The target is a phosphorelay protein from Campylobacter, or possibly one domain of it, and the binder is a nanobody.

Target sequence: SLDKLIVNLSRDDKFQSNSLELNRIFHNIKTASQYLDLSPIAKLSAIAEDITDRLKSNRTTGVKASNELIDWLLLVADQLQGYLDDIENDEIYLRILNPKIIAIPNEIFN

Starting nanobody: EVKLVESGGGLVQPGGSLRLSCAASGSDFIIYIMGWYRQTPGKQRDLVADIALFGTTDYGDSVKGRFTISRDNTKNTVYLQMNSLKPEDTAVYYCYGWALNGAEYWGQGTQVTVSS

Backbone model:
């Protein structure tokens, strides 16, 4: 699941592979959302793609995602799932953005 | 108040190049995504290119391989290098910014005309 990939960014043996897979997942959500003209989903997934691209580009051993970034990514995943649930339930308006997402962590590495 | 100021438009021959710039001022929030849309008369604005804070880019299909977007975060400025220009690229080009709070910002537009 998306949550398991995110939580395991705290593990040395999973950081690189999970950063890469998360980047691909957020990219795919972004491109699908752009095709479907779902702007809030496209914007949020573009930010997640941008951040996970920075994670996957790190080549230093022993470096992993900070707890703050993991918490932030879990909020993003919950928000994206919420948007999908709203669409599946034919809601007129998508739910509002969780305000905690606005504050991107200053430190993304431990 | 947030202000996006474009520059660099003009008239150019087919096959030529132009470089557009857009500087943002007055924002209390990070403008996470910056980029360019273009519009021809009677049509909606189409994405040309955008770039996120750490450099992830997105391009419209018709400009891939010919246009390059870049960003200087110290100057809050986005650039669009437009190579191999075609008459179809003729449009008004609008600078665009999107902040995490959901706010969208638009420049006043700069005309690009590709004509022999």
């Amino acid at each position: 699941s998306l949550d398991k990939l995110i939580v395991n960014l705290s593990r040395d043996d999973k950081f690189q592979s999970n950063s890469l897979e998360l980047n691909r997942i957020f990219h795919n959500i972004k491109t699908a959302s752009q095709y479907l003209d779902l702007s809030p989903i496209a914007k949020l997934s573009a930010i997640a793609e941008d951040i996970t691209d920075r994670l996957k580009s790190n080549r230093t051993t022993g470096v992993k995602a900070s707890n703050e970034l993991i918490d932030w990514l879990l909020l993003v995943a919950d928000q994206l799932q919420g948007y999908l649930d709203d669409i599946e339930n034919d809601e007129i308006y998508l739910r509002i953005l969780n305000p905690k997402i606005i504050a991107i962590p200053n430190e993304i590495f431990n | 108040e947030v202000k996006l100021v474009e520059s660099g438009g003009g008239l150019v021959q087919p096959g030529g190049s132009l470089r557009l710039s857009c500087a943002a001022s007055g924002s209390d929030f990070i403008i996470y995504i910056m980029g360019w849309y273009r519009q021809t008369p009677g049509k909606q604005r189409d994405l040309v290119a955008d770039i996120a804070l750490f450099g992830t880019t997105d391009y419209g299909d018709s400009v891939k391989g010919r246009f390059t977007i870049s960003r200087d975060n110290t100057k809050n400025t986005v650039y669009l290098q437009m190579n191999s220009l075609k008459p179809e690229d003729t449009a008004v080009y609008y600078c665009y910014g999107w902040a995490l709070n959901g706010a969208e910002y638009w420049g006043q537009g700069t005309q690009v005309t590709v004509s022999s």

The site is mostly helical. A hydrophobic patch formed by target Ile47, Ile51, Ile102 and Ile104 lies beside target Asp50, with the polar side chains of target Lys30, Gln34, Lys43, Glu49 and Arg54 nearby. The nanobody meets it with Tyr32 in CDR1, the stretch from Ala52 to Asp58 in CDR2, and Tyr96, Trp98 and Leu100 in CDR3.

Numbering is sequential along each chain, with no antibody scheme, and residues are the binder's unless marked as the target's. Each variant is made from, and compared with, the best design so far, called the incumbent. All structures are models, and all effects on binding are predicted from them rather than measured.

## Variant 1: Leu53 to Ala

The predicted verdict on Leu53 to Ala is strongly detrimental. This CDR2 leucine only grazes target Asp50, yet without it the binder cannot be placed reliably. So slight a contact does not explain the loss; the larger side chain may help shape the loop.

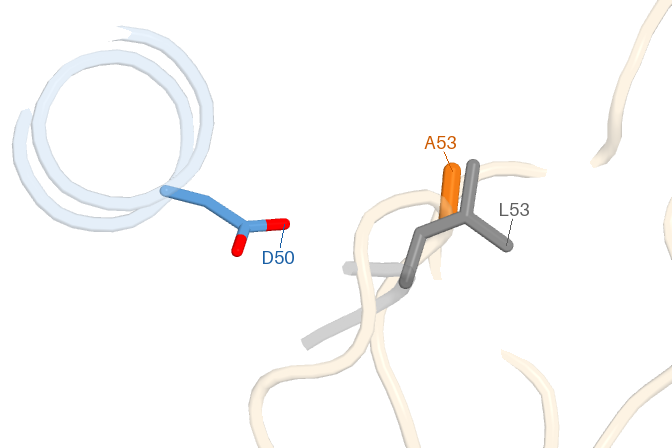
Leu53 to Ala near target Asp50, with the old side chain gray, the new one orange and target residues blue. The close-ups each come from a single predicted structure, whose polar contacts are dashed; the text follows the consensus of the predictions, so the two can differ.

## Variant 2: Leu53 to Ser, Asn101 to Ser

With Leu53 to Ser and Asn101 to Ser, the binder is expected to bind far less tightly. Asn101 in CDR3 merely brushes target Ile102, and the variant finds no convincing fit. Shrinking residue 53 could again be enough, but the two effects cannot be separated.

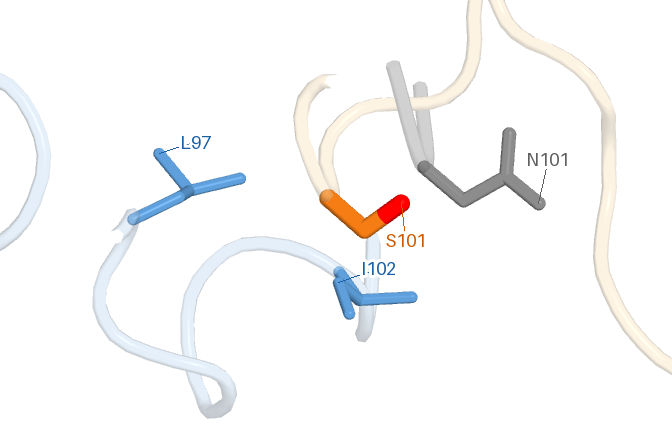
Asn101 to Ser beside target Leu97 and Ile102.

## Variant 3: Thr56 to Asp, Tyr96 to Lys

Here Thr56 to Asp and Tyr96 to Lys are examined, and predicted binding is greatly diminished. Thr56 hydrogen-bonds to target Asp50, and Tyr96 to target Lys43. The variant's placement is uncertain, but each mutation would bring like charges together, so repulsion is plausible at either spot.

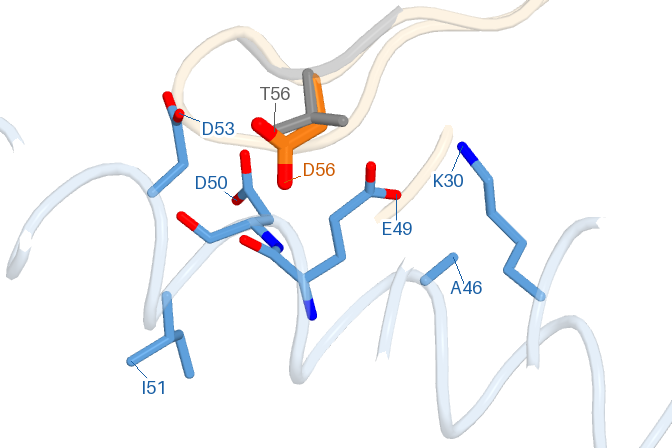
Thr56 to Asp, laid onto the incumbent's pose, near target Lys30, Glu49 and Asp50.

## Variant 4: Phe54 to Arg

As I read the prediction, Phe54 to Arg is a large loss for binding. The CDR2 phenylalanine rests against target Asp50, Ile51 and Arg54, while the arginine variant yields no dependable complex. A flexible cation probably replaces the ring poorly, especially beside the target's own arginine.

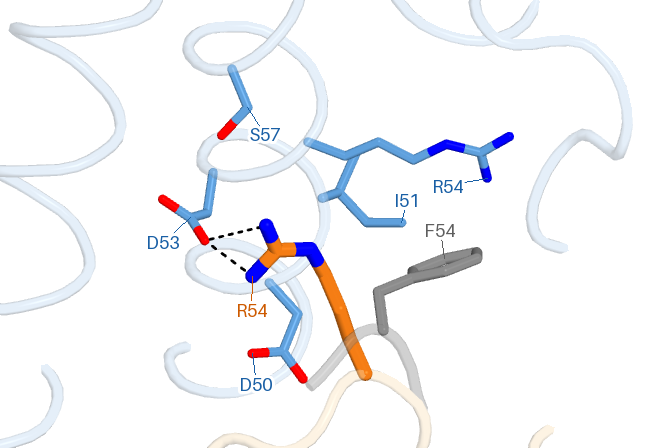
Phe54 to Arg among target Asp50, Ile51 and Arg54.

## Variant 5: Thr56 to Pro, Leu100 to Phe

When Thr56 to Pro and Leu100 to Phe enter the incumbent, modelled binding is severely weakened. No trustworthy arrangement emerges. Proline lacks both the hydroxyl and the backbone NH that threonine can offer target Asp50, and phenylalanine may crowd the space among target Ile47, Ile102 and Ile104. Either could be responsible.

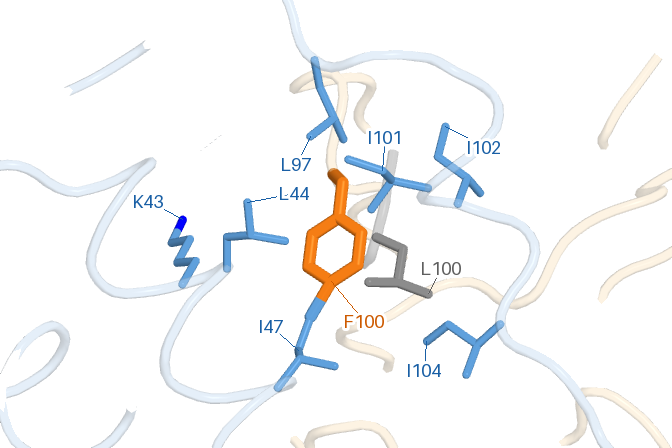
Leu100 to Phe among target Ile47, Ile102 and Ile104.

## Variant 6: Phe54 to Tyr

Following Phe54 to Tyr, the binder is predicted to bind more tightly, and this variant becomes the incumbent. Tyrosine keeps the backbone hydrogen bond to target Asp50 and the packing against target Asp50, Ile51 and Arg54. The unchanged contacts leave the gain unexplained, though a hydroxyl may suit these partly charged surroundings.

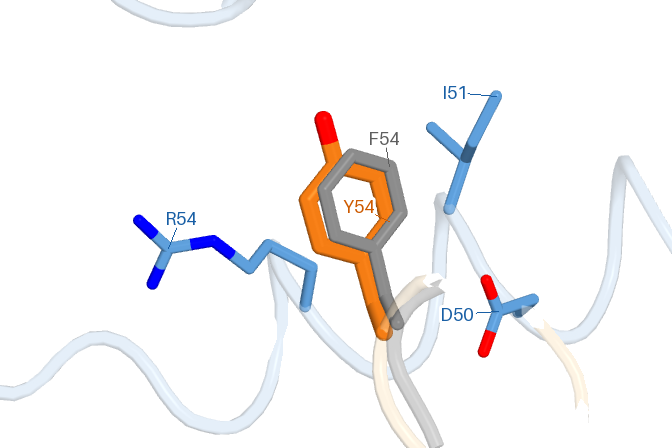
Phe54 to Tyr with target Asp50, Ile51 and Arg54.

## Variant 7: Tyr96 to Trp

The computed verdict on Tyr96 to Trp is detrimental. Tyrosine hydrogen-bonds to target Lys43, whereas tryptophan only leans against it. The polar interaction is apparently worth more here than a larger ring.

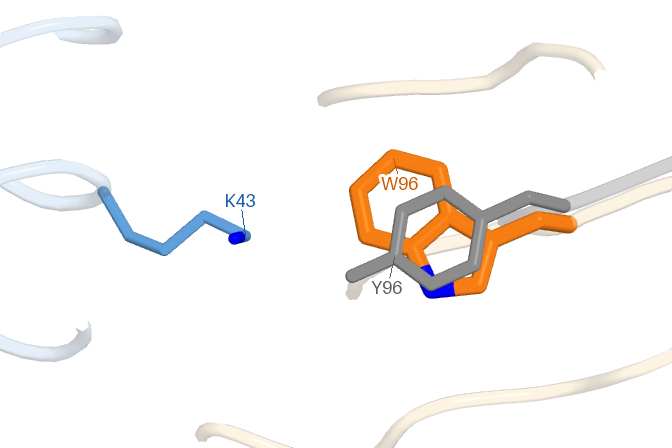
Tyr96 to Trp beside target Lys43.

## Variant 8: Tyr32 to Trp, Trp98 to Phe

With Tyr32 to Trp and Trp98 to Phe, the binder is expected to bind more tightly, and both mutations join Tyr54 in the incumbent. Trp32 still hydrogen-bonds to target Asp50 and touches target Ile47 and Ile104, but its other packing shifts from target Asp50 to Ile51. Phe98 covers target Lys43 and Ile47, as the tryptophan did.

Elsewhere, Phe29 gains contact with target Ile102, Ile33 with target Ile47, and Leu100 with target Trp72. The pair may seat the binder better on the hydrophobic patch, but neither mutation can be credited alone.

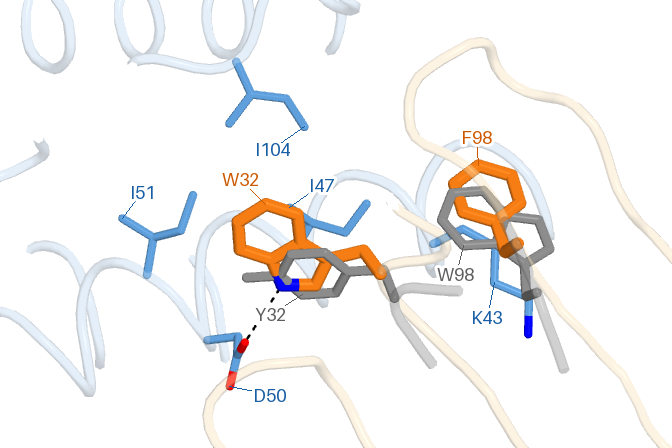
Tyr32 to Trp and Trp98 to Phe with target Lys43, Ile47, Asp50, Ile51 and Ile104.

## Variant 9: Asp58 to Glu

Here Asp58 to Glu is examined. Predicted binding is about the same, so Asp58 stays. Both acids form a salt bridge with target Lys30 and a hydrogen bond with target Gln34, suggesting that the extra length is tolerated. Leu100 loses touch with target Trp72 at no evident cost.

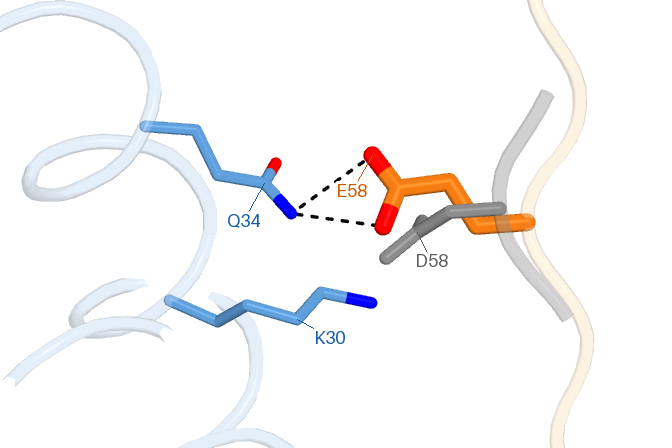
Asp58 to Glu with target Lys30 and Gln34.

## Variant 10: Trp32 to Asn, Ala52 to Asp

I read Trp32 to Asn with Ala52 to Asp as a heavy loss for predicted binding. The binder's position becomes unclear. Asparagine gives up the broad ring that covers target Ile47, Ile51 and Ile104, while aspartate puts a negative charge where alanine sits against target Asp50. Both are plausible causes.

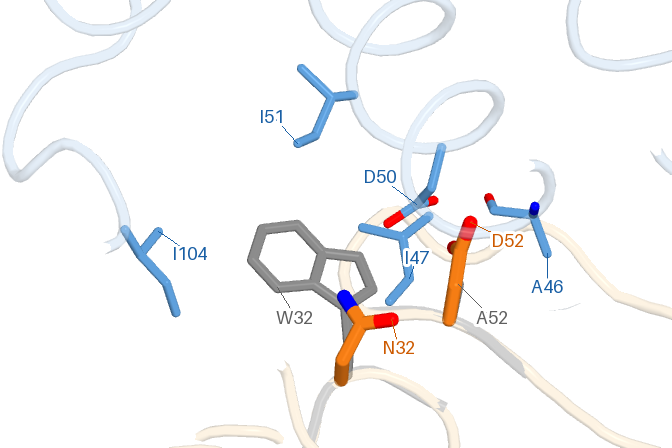
Trp32 to Asn and Ala52 to Asp, laid onto the incumbent's pose, near target Ile47, Asp50, Ile51 and Ile104.

## Variant 11: Phe29 to Leu

When Phe29 to Leu is introduced, modelled binding is essentially unchanged, and the incumbent stands. The CDR1 phenylalanine touches target Ile102, while leucine makes no lasting contact with the target. That interaction therefore seems to contribute little.

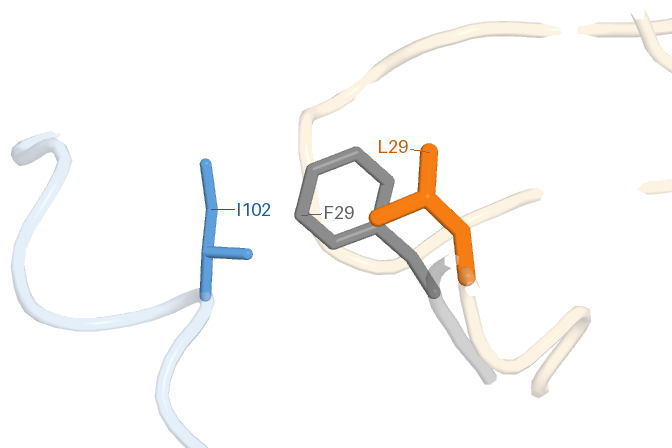
Phe29 to Leu near target Ile102.

## Variant 12: Ile33 to Asn

Following Ile33 to Asn, the binder is predicted to bind much less tightly. This CDR1 isoleucine lies against target Lys43 and Ile47, and the asparagine variant has no well-defined fit. An amide probably sheds water here without finding hydrogen bonds to repay the cost.

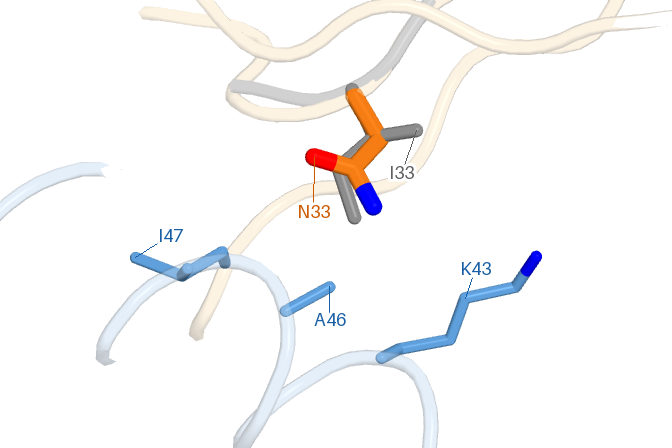
Ile33 to Asn, laid onto the incumbent's pose, near target Lys43, Ala46 and Ile47.

## Variant 13: Ile30 to Leu, Asp58 to His

The predicted verdict on Ile30 to Leu with Asp58 to His is strongly detrimental. Ile30 in CDR1 only skims target Ile104, whereas Asp58 engages target Lys30 and Gln34. Losing the acid is the more obvious suspect, but the variant gives no reliable structure and neither mutation is tested alone.

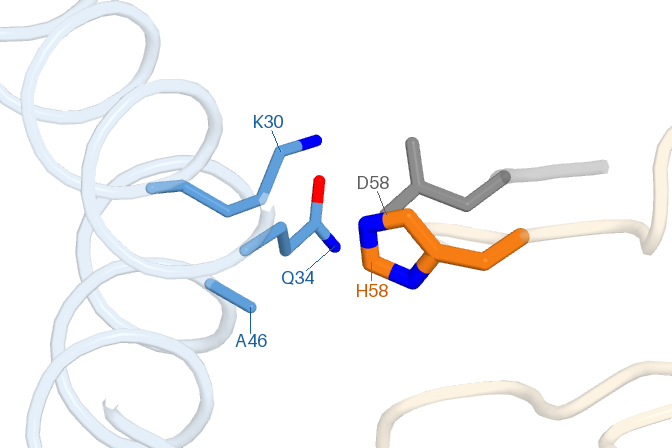
Asp58 to His near target Lys30, Gln34 and Ala46.

## Variant 14: Trp32 to Ile, Ile33 to Gln

With Trp32 to Ile and Ile33 to Gln, binding is expected to be far weaker. Both original residues press on target Ile47, and their replacements leave the docking unresolved. Isoleucine cannot make tryptophan's side-chain hydrogen bond to target Asp50, and glutamine again makes position 33 polar, so either may contribute.

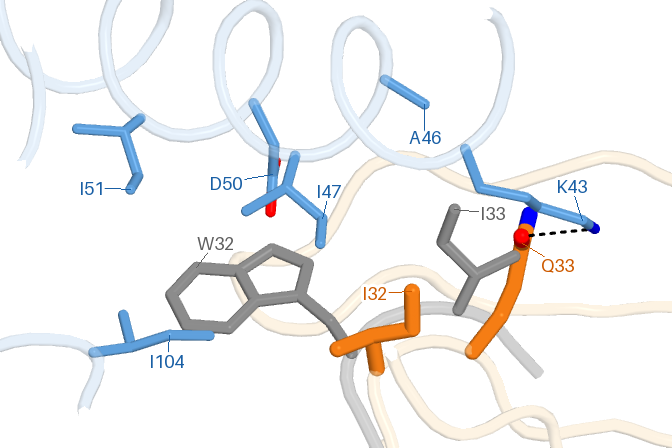
Trp32 to Ile and Ile33 to Gln near target Lys43, Ile47, Asp50 and Ile104.

## Variant 15: Tyr54 to His

Here the mutation is Tyr54 to His, and computed binding is sharply diminished. In the incumbent, tyrosine reaches target Ile108 as well as target Asp50, Ile51 and Arg54; with histidine, no credible complex appears. Aromaticity alone seems insufficient, perhaps because this ring is smaller and more polar than that of phenylalanine or tyrosine.

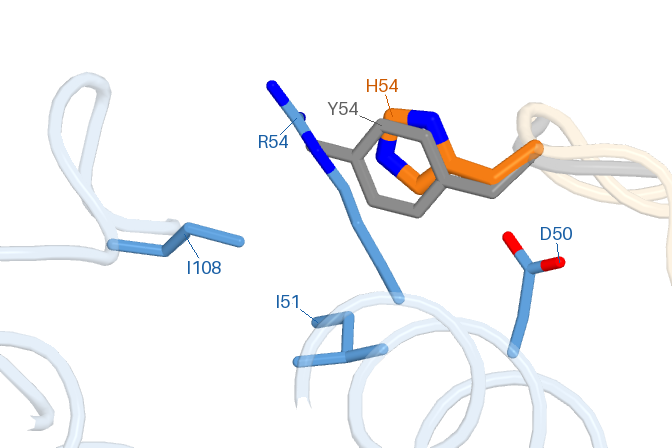
Tyr54 to His among target Asp50, Ile51, Arg54 and Ile108.

## Variant 16: Phe98 to Val

To my eye, Phe98 to Val is a major loss for predicted binding. Phenylalanine, like tryptophan before it, spans target Lys43 and Ile47. The valine variant cannot be positioned with confidence, and its short, branched side chain probably falls short of that surface.

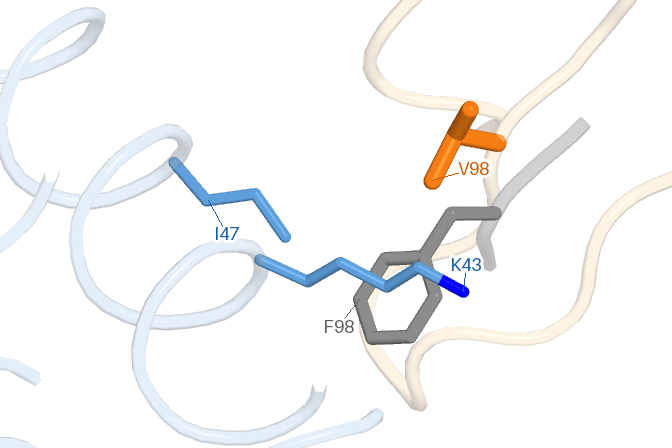
Phe98 to Val beside target Lys43 and Ile47.

## Variant 17: Asp58 to Leu

When Asp58 to Leu enters the incumbent, predicted binding is weakened. Leucine still touches target Gln34, but the hydrogen bond to it and the salt bridge to target Lys30 are gone. Since glutamate is tolerated, the carboxylate is probably what matters.

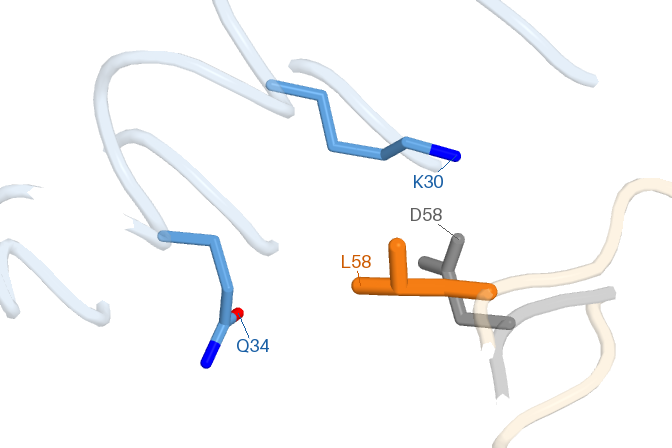
Asp58 to Leu with target Lys30 and Gln34.

## Variant 18: Leu53 to Tyr

Following Leu53 to Tyr, the binder is expected to bind more tightly, and this variant becomes the incumbent. Leu53 by now makes a backbone hydrogen bond to target Asp50, which tyrosine retains. Meanwhile Phe29 loses contact with target Ile102, Ile33 with target Lys43, and Leu100 with target Trp72. The contacts do not account for the gain, but bulk that supports the loop would fit the alanine and serine results too.

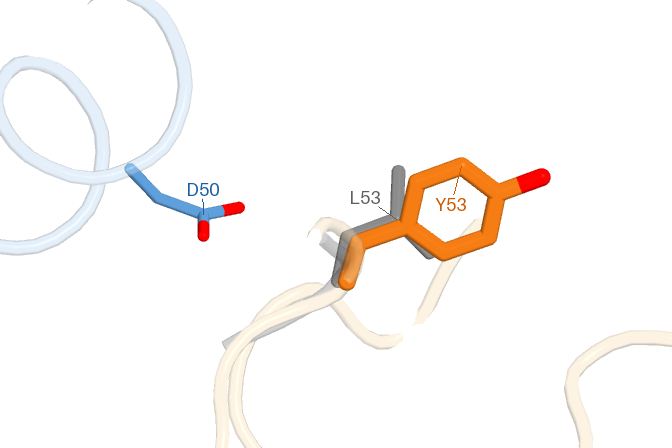
Leu53 to Tyr near target Asp50.

## Variant 19: Leu100 to Ala

The computed verdict on Leu100 to Ala is strongly detrimental, so leucine stays. It nestles among target Leu44, Ile47, Leu97, Ile101 and Ile104, whereas alanine reaches only target Ile104. The shorter side chain probably leaves this hydrophobic pocket largely empty.

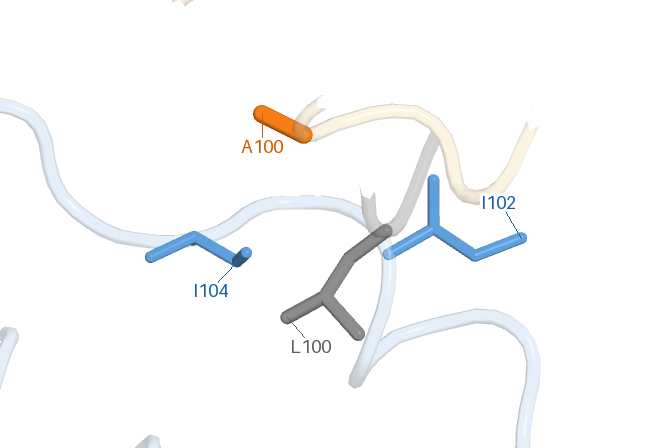
Leu100 to Ala, with the old binder laid onto the new pose, near target Ile102 and Ile104.

## The best design and what the target wants

Variant 18 is the best overall. It carries Tyr32 to Trp, Leu53 to Tyr, Phe54 to Tyr and Trp98 to Phe, and is predicted to bind far better than the starting nanobody, through a confidently modelled interface.

Final sequence: EVKLVESGGGLVQPGGSLRLSCAASGSDFIIWIMGWYRQTPGKQRDLVADIAYYGTTDYGDSVKGRFTISRDNTKNTVYLQMNSLKPEDTAVYYCYGFALNGAEYWGQGTQVTVSS

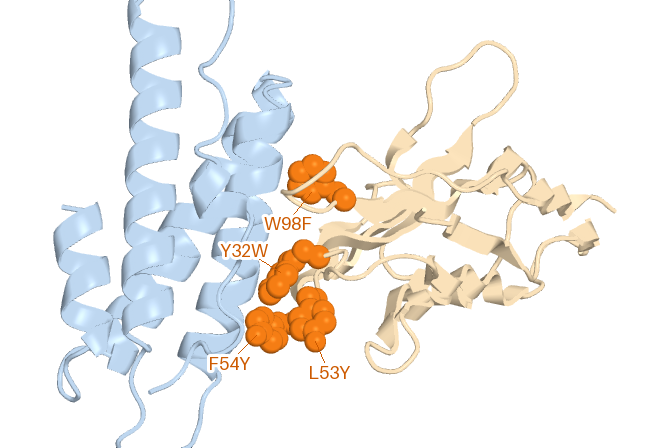
The final complex, with the target pale blue, the binder pale orange and the side chains that differ from the start as orange spheres.

The predictions favor a binder that covers the hydrophobic patch around target Ile47 while surrounding target Asp50 with hydrogen bonds. The cover comes from Trp32, a nonpolar Ile33, an aromatic ring at 98 and the pocket-filling Leu100, although Trp32 and Phe98 are shown to improve the design only as a pair. The hydrogen bonds come from Trp32, the Thr56 hydroxyl and the backbone of residues 53 to 56, with the small, neutral Ala52 alongside. Tyrosine is the best residue tried at both 53 and 54. Toward the polar edge, the models prefer an acid at 58 for target Lys30 and Gln34, and a hydrogen-bonding tyrosine at 96 for target Lys43.

They disfavor small side chains at 53, 98 and 100, a polar one at 33, arginine or histidine at 54, and loss of the acid at 58. On the weaker evidence of paired mutations, they also argue against shrinking Trp32, putting proline at 56, or placing like charges beside target Asp50 and Lys43.